Mutating a nanobody against an Actinomycetota oxidoreductase

The surface this nanobody covers is a patch of helices and adjoining loops on an oxidoreductase from Actinomycetota. It mixes small nonpolar side chains and exposed backbone with a few polar and charged groups. All the structures and binding effects described here are computed, and none has been measured.

Target sequence: MRKPADSSVDLHPILAERWSSRAYDPAATIGAEDLTAILEAGRWAPSASNGQPWRFMLAHRGDKAFTTMVSTMVGFNQIWAPNSIVLIAVLARMTNDDGSPRATALYDVGLAAAMMTVEGHHRGYNFHQMSGFDHAAFSAAFGLTSDLAPVAILAVGKQVGAEAIENEAVRERELAGRERLPLTELVIQTH

Starting nanobody sequence: QVQLVESGGGLVQAGGSLRLSCAASGSISSVFAKGWYRQAPGKQRELVATIMPQGDEFYADSVKGRFTISRDNAKNTVYLQMNSLKPEDTAVYYCRHLVEYGWRQIEYWGQGTQVTVSS

The two are predicted to dock like this:
Amino acid sequence: MRKPADSSVDLHPILAERWSSRAYDPAATIGAEDLTAILEAGRWAPSASNGQPWRFMLAHRGDKAFTTMVSTMVGFNQIWAPNSIVLIAVLARMTNDDGSPRATALYDVGLAAAMMTVEGHHRGYNFHQMSGFDHAAFSAAFGLTSDLAPVAILAVGKQVGAEAIENEAVRERELAGRERLPLTELVIQTH
Amino acid sequence: QVQLVESGGGLVQAGGSLRLSCAASGSISSVFAKGWYRQAPGKQRELVATIMPQGDEFYADSVKGRFTISRDNAKNTVYLQMNSLKPEDTAVYYCRHLVEYGWRQIEYWGQGTQVTVSS
Repeated sequence: MRKPADSSVDLHPILAERWSSRAYDPAATIGAEDLTAILEAGRWAPSASNGQPWRFMLAHRGDKAFTTMVSTMVGFNQIWAPNSIVLIAVLARMTNDDGSPRATALYDVGLAAAMMTVEGHHRGYNFHQMSGFDHAAFSAAFGLTSDLAPVAILAVGKQVGAEAIENEAVRERELAGRERLPLTELVIQTH
Repeated sequence: QVQLVESGGGLVQAGGSLRLSCAASGSISSVFAKGWYRQAPGKQRELVATIMPQGDEFYADSVKGRFTISRDNAKNTVYLQMNSLKPEDTAVYYCRHLVEYGWRQIEYWGQGTQVTVSS
């Protein structure tokens, strides 16, 4: 199902077409070349002072780590996310080597996640970035230190029709239209 | 909309035990995570334990094997059994519920209960 952006001007085709689906083919797979390209897109994201605060944890469907990541998700996400090919947890290093805070770590990690999403969509995969999980539970489950904060879980899948979704609430969200605030609200006037 | 009330804190000798309770009241459509956090003087608030709707339990390393989280969904209550208490466990303990409302999530906190472990 397509949900192209309702834009006042033409966008790059991937930016116009991508959206976060929850309807994934449970039998789909991803090849090593495609997965490497997605990770490379994240690796080449810009960062403040080239600090590269992003770290990735990959969990393929069938891995114990995949089941563990799902168990930390909100109940709504536990319904559909198991149909992903792979879950990519996006983590941020929160401190510099000298122990000082990395003020831009979350911003930089968001750039990496966005670049990975664009590359994945280019290669025919749907990305759904989730913050709907218990971040502290995630950190406990994987033994993460406080320097390494989970930021998002990226569900990677091959999109199928909404009729594949048996849960009514999840299917309604899949069928819902896309909306954005107008540019007049998003562009802040300077006073 | 959701009120959380902790009870069961107090003063205890090292090696002793306490059981904390957190009763939830108000309008709750779906609570998906229930947990305990603590904050010692001069430190950041930290996870102690959390329990997910499917029953999965997660613990901070510092309390594994000593503390047990449990729940009674019929009473909207979550418990923390704290055994083999150490002076380092001295903190204000906070109940937290992560509530799922449709596709949105809201975090609710209790006012906290003091736990003091004397050597």

Residues are numbered sequentially along each chain, without an antibody numbering scheme. Mutations are always in the nanobody, and its binding loops are called CDR1, CDR2 and CDR3. Each step is compared with the working design, the best sequence so far, which at first is the starting nanobody.

Step 1. The mutations are Q54N, Y59H and R96P. In CDR2, Q54 hydrogen bonds to the target's Q78 and the backbone of S71, while Y59 grazes target A140. In CDR3, R96 forms a salt bridge with target D134. Predicted affinity decreases sharply, and the starting design stays. The variant cannot be placed reliably on the target. Proline has no charge to offer D134, and the shorter asparagine may not reach its partners, but these effects cannot be separated.

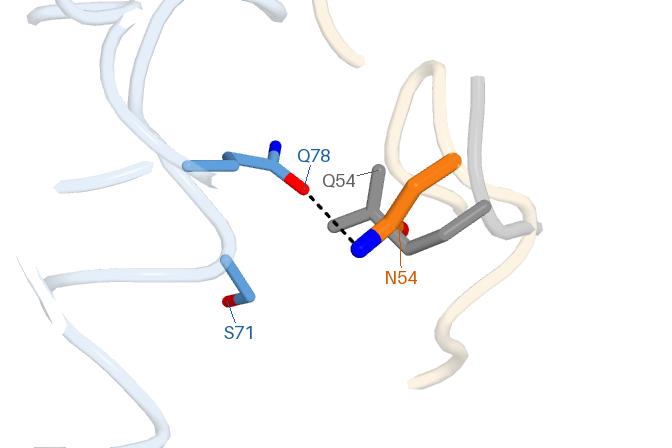
Q54N beside target S71 and Q78, with the old side chain gray, the new one orange and target residues blue, as in every close-up. In every panel, a dashed line is a polar contact in that particular model; only those that persist from model to model count as bonds in the text.

Step 2. S30N, Q54R and D56N are introduced together. S30 in CDR1 has no steady contact, Q54 bonds to target S71 and Q78, and D56 in CDR2 brushes S71. Predicted binding is reduced, so the set is dropped. The modelled complex is too uncertain to show new contacts. CDR2 becomes more positive and may lose the glutamine's hydrogen bonds, but no single mutation can be blamed.

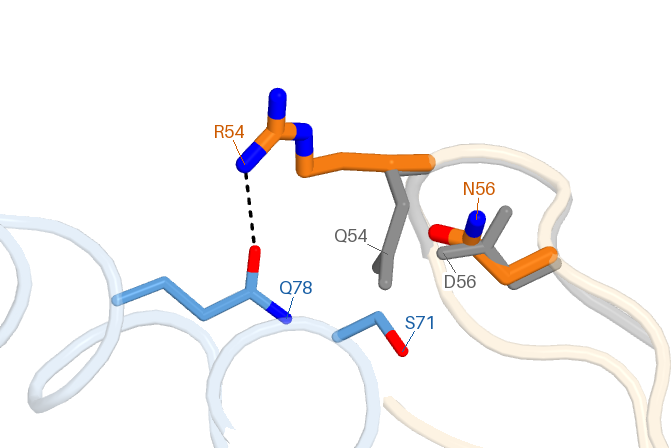
Q54R and D56N with target S71 and Q78.

Step 3. Q105L replaces a CDR3 glutamine that lies against target V74. Predicted affinity decreases, and the glutamine stays. Leucine would seem a natural neighbor for valine, yet no dependable binding geometry emerges. The contacts do not explain the loss in this sequence background.

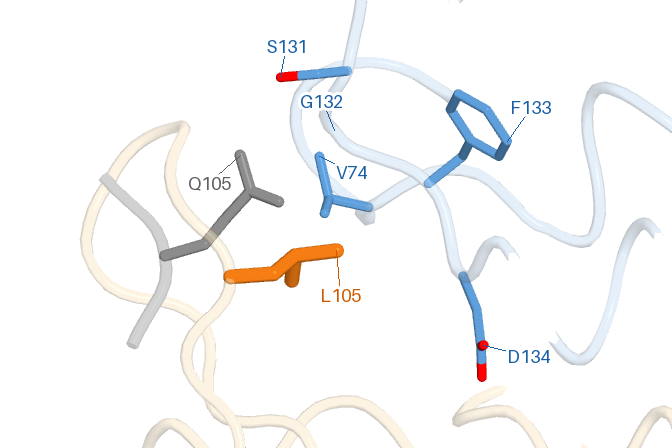
Q105L near target V74 and the loop from S131 to D134.

Step 4. D56P changes the residue at the edge of target S71, and R96I changes the partner of target D134. The result is a large reduction in predicted binding, and neither mutation is kept. The variant's position on the target is uncertain. Isoleucine cannot form the salt bridge, a plausible cause shared with step 1, although proline could also distort CDR2.

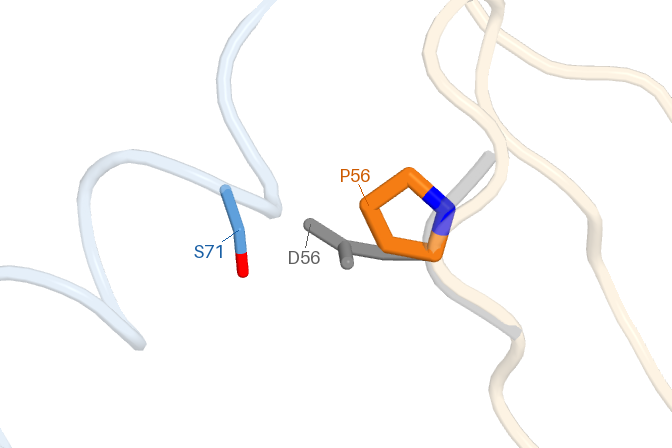
D56P near target S71, with the variant laid onto the earlier design's pose.

Step 5. R96V is paired with Q105E, altering the residues that meet target D134 and V74, respectively. Predicted affinity decreases steeply, leaving the working design as it is. Again the complex is poorly defined. The pair removes a positive charge and adds a negative one close to an acidic target residue. Every replacement of R96 has accompanied a large predicted loss, which suggests that the salt bridge matters, though none was made alone.

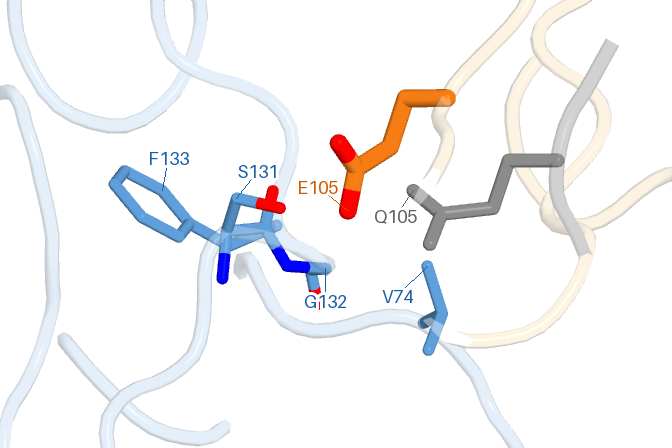
Q105E near target V74, S131, G132 and F133, with the variant laid onto the earlier design's pose.

Step 6. D56N is now tested alone, exchanging the aspartate that skims target S71 for its neutral amide. Predicted binding is essentially unchanged, and the mutation is not adopted. N56 sits more closely against S71, to no evident benefit. The charge here seems dispensable, so the loss in step 2 more likely involves the other mutations or their combination.

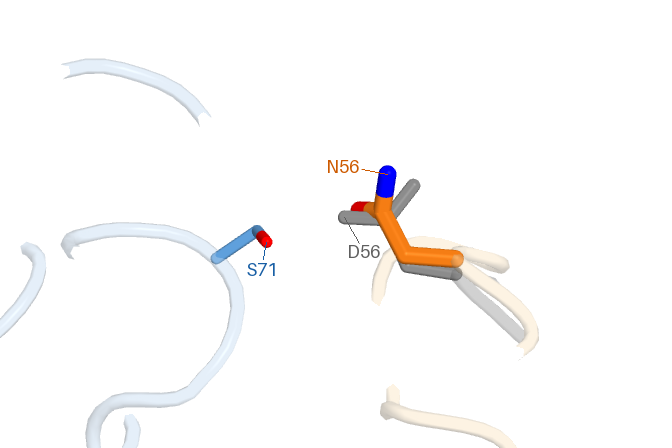
D56N next to target S71.

Step 7. F32Q puts a polar side chain in place of a CDR1 phenylalanine that rests on target V74. Predicted affinity increases, and this variant becomes the working design. Q32 makes no steady contact at this stage, but the nanobody's W103 gains one with target F76. Removing the bulky ring may let the loops settle differently. A hydrophobic contact is evidently not always worth preserving.

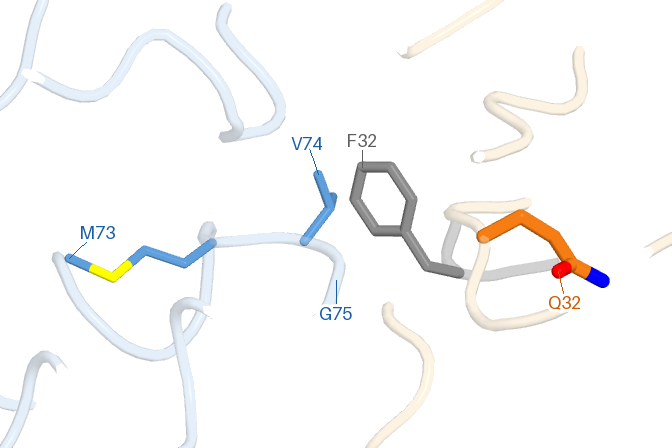
F32Q beside target M73, V74 and G75.

Step 8. W103D replaces the CDR3 tryptophan that leans on target F76 and R173. Predicted binding stays about the same, so the working design keeps its tryptophan. D103 forms a salt bridge with R173 and gives up the contact with F76. An arginine can accept either an aromatic ring along its side or a carboxylate at its tip, and here the two arrangements appear to be of similar value.

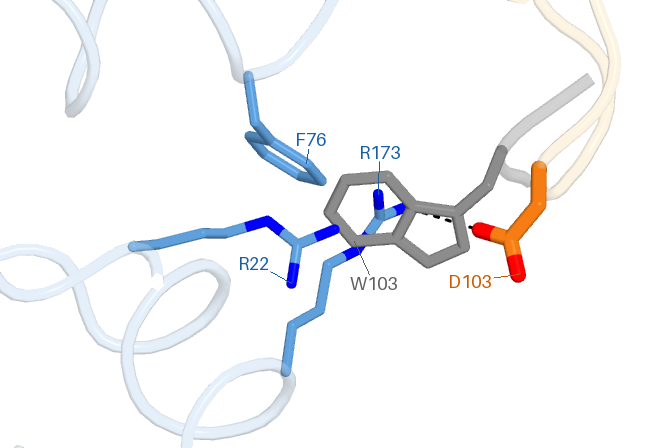
W103D with target R22, F76 and R173.

Step 9. V31A and F58L both shrink a hydrophobic side chain. V31 in CDR1 has no regular partner, whereas F58 in CDR2 spans target S71, T72, A137 and A141. Predicted binding is greatly reduced, and the pair is discarded. No reliable arrangement of the complex is found. F58L is the likelier cause, since leucine may not cover two helical stretches as a broad ring does, but V31A could contribute.

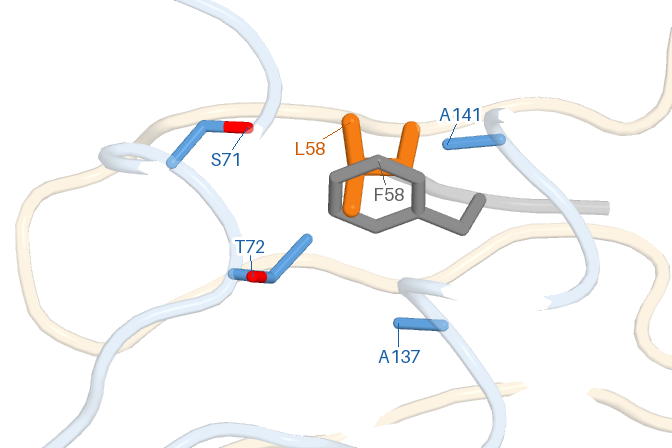
F58L facing target S71, T72, A137 and A141.

Step 10. The mutations are M52L, F58S and L98F. M52 in CDR2 lies against target T72 and D134, F58 covers the neighboring helical patch, and L98 in CDR3 lightly contacts target V74 and D134. A large decrease in predicted affinity follows, and none is retained. The model gives no trustworthy placement. Serine would leave most of the ring's space empty, consistent with step 9, while the branched L52 and larger F98 may add fitting problems of their own.

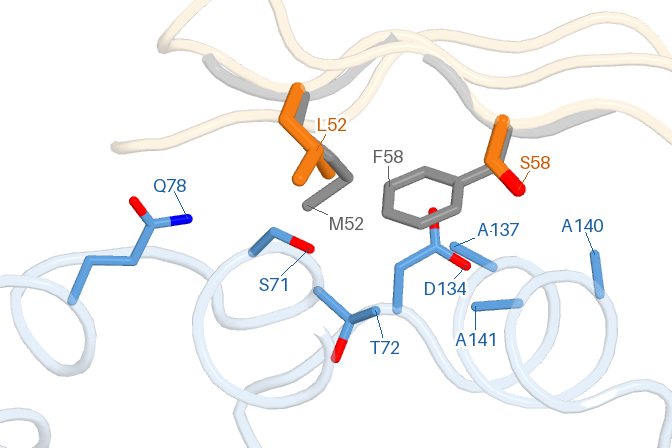
M52L and F58S near target S71, T72, D134, A137 and A141, with the variant laid onto the earlier design's pose.

Step 11. V31L enlarges a residue with no steady contact, and D56S shortens one that now rests against target S71. There is no appreciable change in predicted binding, and the working design stands. L31 meets target G75 and F76, and its backbone hydrogen bonds to that of G75. Meanwhile S56 only grazes S71, and the nanobody's W103 and Q105 lose contact with F76 and V74, respectively. The gains and losses may simply cancel.

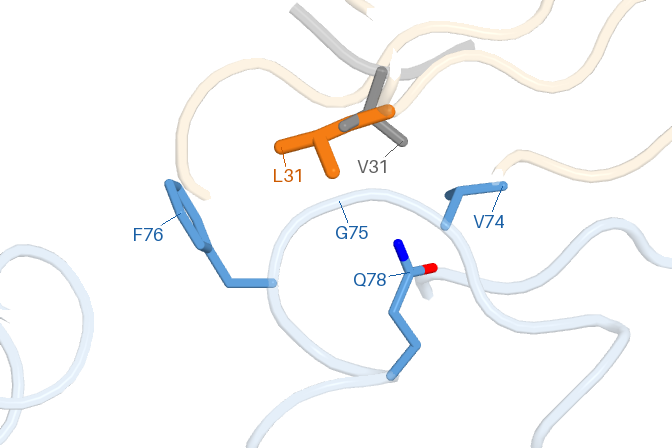
V31L near target V74, G75, F76 and Q78.

Step 12. T50I is combined with W103D. T50 in CDR2 touches target A137, and W103 touches target F76 and R173. Predicted binding is improved, and both mutations enter the working design. I50 covers A136 as well as A137, D103 pairs with R173, and the nanobody's Q105 gains a hydrogen bond to the backbone of target S131. Because W103D alone made little difference in this same background, T50I probably supplies the gain, alone or in concert with it. Its larger nonpolar side chain suits the alanine methyl groups.

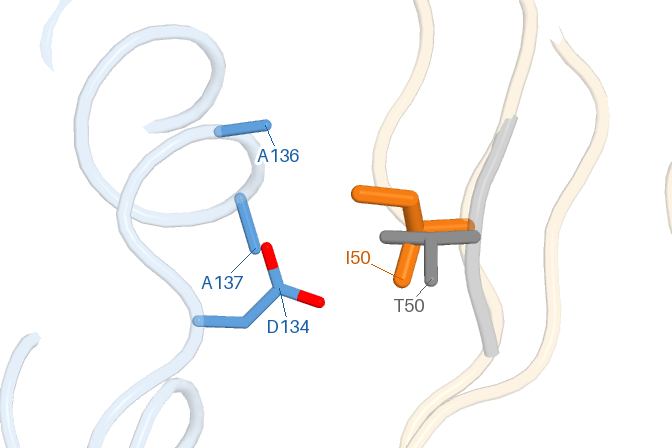
T50I beside target D134, A136 and A137.

Step 13. Q54R replaces a glutamine that by now has only a glancing contact with target Q78. Predicted affinity increases, and R54 is carried forward. The arginine lies along Q78 and hydrogen bonds to it, probably helped by its greater reach. The same mutation was part of the unfavorable set in step 2, but there it had companions and displaced a well-bonded glutamine. Its value seems to depend on context.

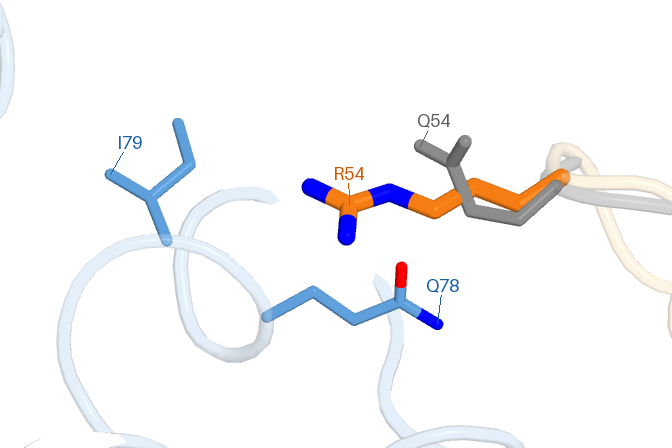
Q54R with target Q78 and I79.

Step 14. R54N shortens the partner of target Q78, and Y59F removes the hydroxyl from a residue at the fringe of target A140. Predicted binding is strongly reduced, so R54 and Y59 remain. N54 loses Q78 and only brushes S71, and F59 has no steady contact. The nanobody's F58 shifts from S71 and T72 toward A140, D56 leaves S71, and E100 gains contact with target V74. CDR2 appears to slip, perhaps because asparagine is too short, as suspected in step 1, although Y59F may share the responsibility.

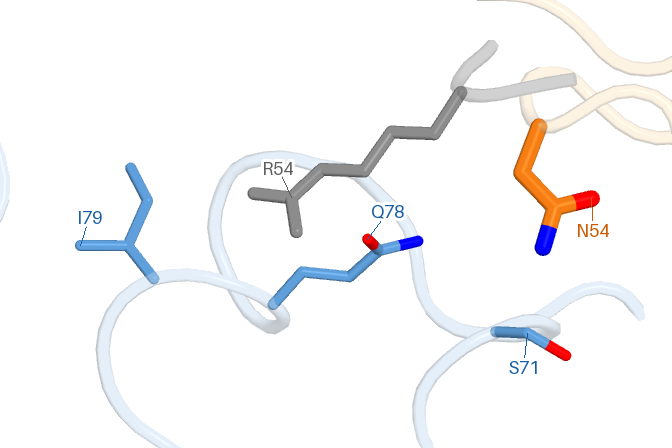
R54N near target S71, Q78 and I79.

Step 15. R54Q restores the original glutamine opposite target Q78, while F58K replaces the ring over target S71, T72, A137 and A141. Predicted affinity decreases markedly, and the variant is set aside. Its binding geometry is unresolved. The reversal undoes the gain of step 13, but earlier designs formed a defined complex with Q54. Suspicion therefore falls mainly on lysine, which would put a narrow, charged side chain on an uncharged patch.

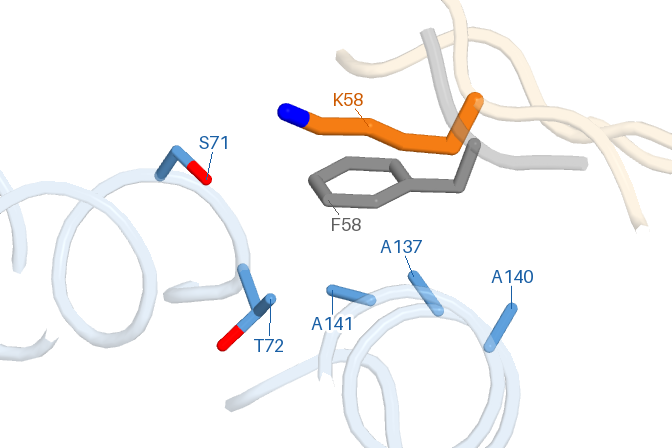
F58K facing target S71, T72, A137, A140 and A141.

Step 16. S29F places an aromatic ring at a CDR1 position with no steady target contact. Predicted binding is reduced, and the serine is kept. F29 finds no partner either, so the contacts offer no explanation. An indirect effect on loop shape is possible.

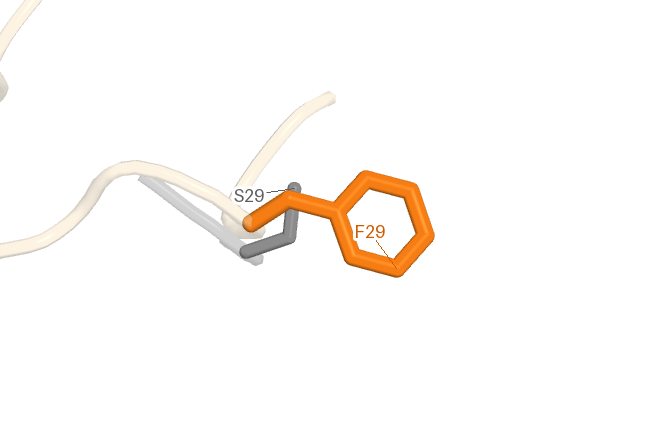
S29F, with no target residue close enough to be drawn.

Step 17. P53L, E100L and Q105L introduce leucines into CDR2 and CDR3. P53 has no steady contact, while E100 and Q105 hydrogen bond to the backbone of target G75 and S131, respectively. Predicted affinity increases, and all three join the working design. L105 nestles against target V74 and G132, but L53 and L100 make no lasting contact, and R54 loses its hydrogen bond to Q78. Nonpolar contact at 105 may help, yet Q105L alone was unfavorable in step 3. Any benefit presumably depends on the accompanying or earlier mutations, and the credit cannot be assigned.

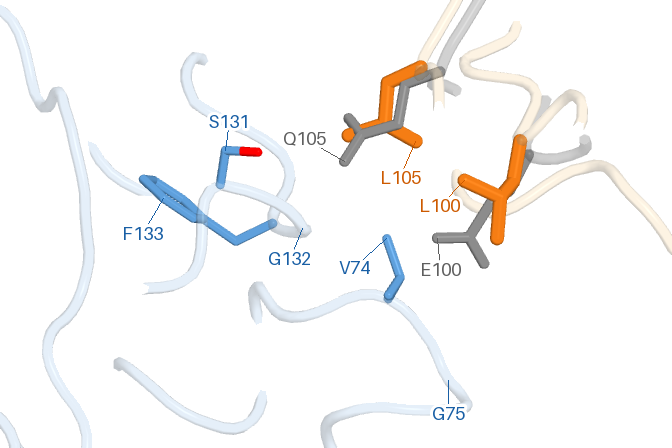
Q105L and E100L near target V74, G75, S131, G132 and F133.

The design from step 17 is the best overall, with a confidently modelled interface and predicted binding far better than that of the start. It carries F32Q, T50I, P53L, Q54R, E100L, W103D and Q105L.

Final nanobody sequence: QVQLVESGGGLVQAGGSLRLSCAASGSISSVQAKGWYRQAPGKQRELVAIIMLRGDEFYADSVKGRFTISRDNAKNTVYLQMNSLKPEDTAVYYCRHLVLYGDRLIEYWGQGTQVTVSS

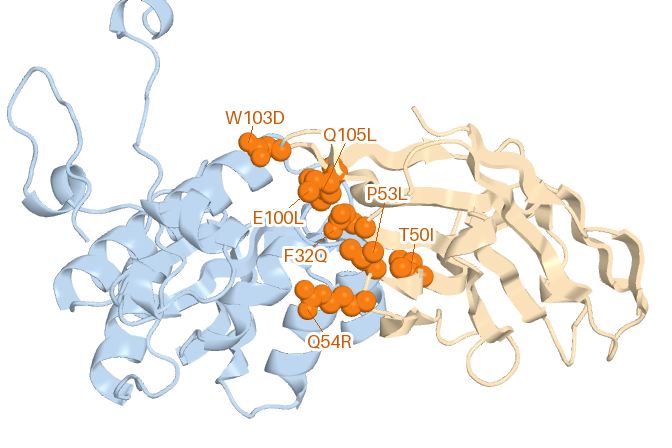
The whole final complex, with the target pale blue, the nanobody pale orange and the side chains that differ from the start shown as orange spheres.

For this target, the predictions favor an aromatic ring at nanobody position 58, spanning target S71, T72, A137 and A141, and a positive charge at 96, paired with target D134. Both conclusions rest on steps with several mutations, but the pattern is consistent. Around these residues, the final model has I50 on the target's A136 and A137, M52 against T72 and D134, and L98 beside D134. A long side chain at 54 suits target Q78, with arginine preferred in the later background.

At target V74, the predictions favor glutamine over phenylalanine at nanobody position 32. In the final model Q32 touches V74 and hydrogen bonds to the backbone of G75, while L105 fits against V74 and G132, a choice supported only in combination. Position 56, beside target S71, appears to tolerate small polar residues. Position 103 accepts tryptophan or aspartate, and the salt bridge to target R173 is not among the final contacts.

The predictions argue against removing the charge at 96, replacing the ring at 58 with a smaller or charged side chain, shortening 54 to asparagine, or adding a bulky ring at 29. They also favor judging each mutation in the sequence that will carry it, since a new contact does not always improve predicted binding.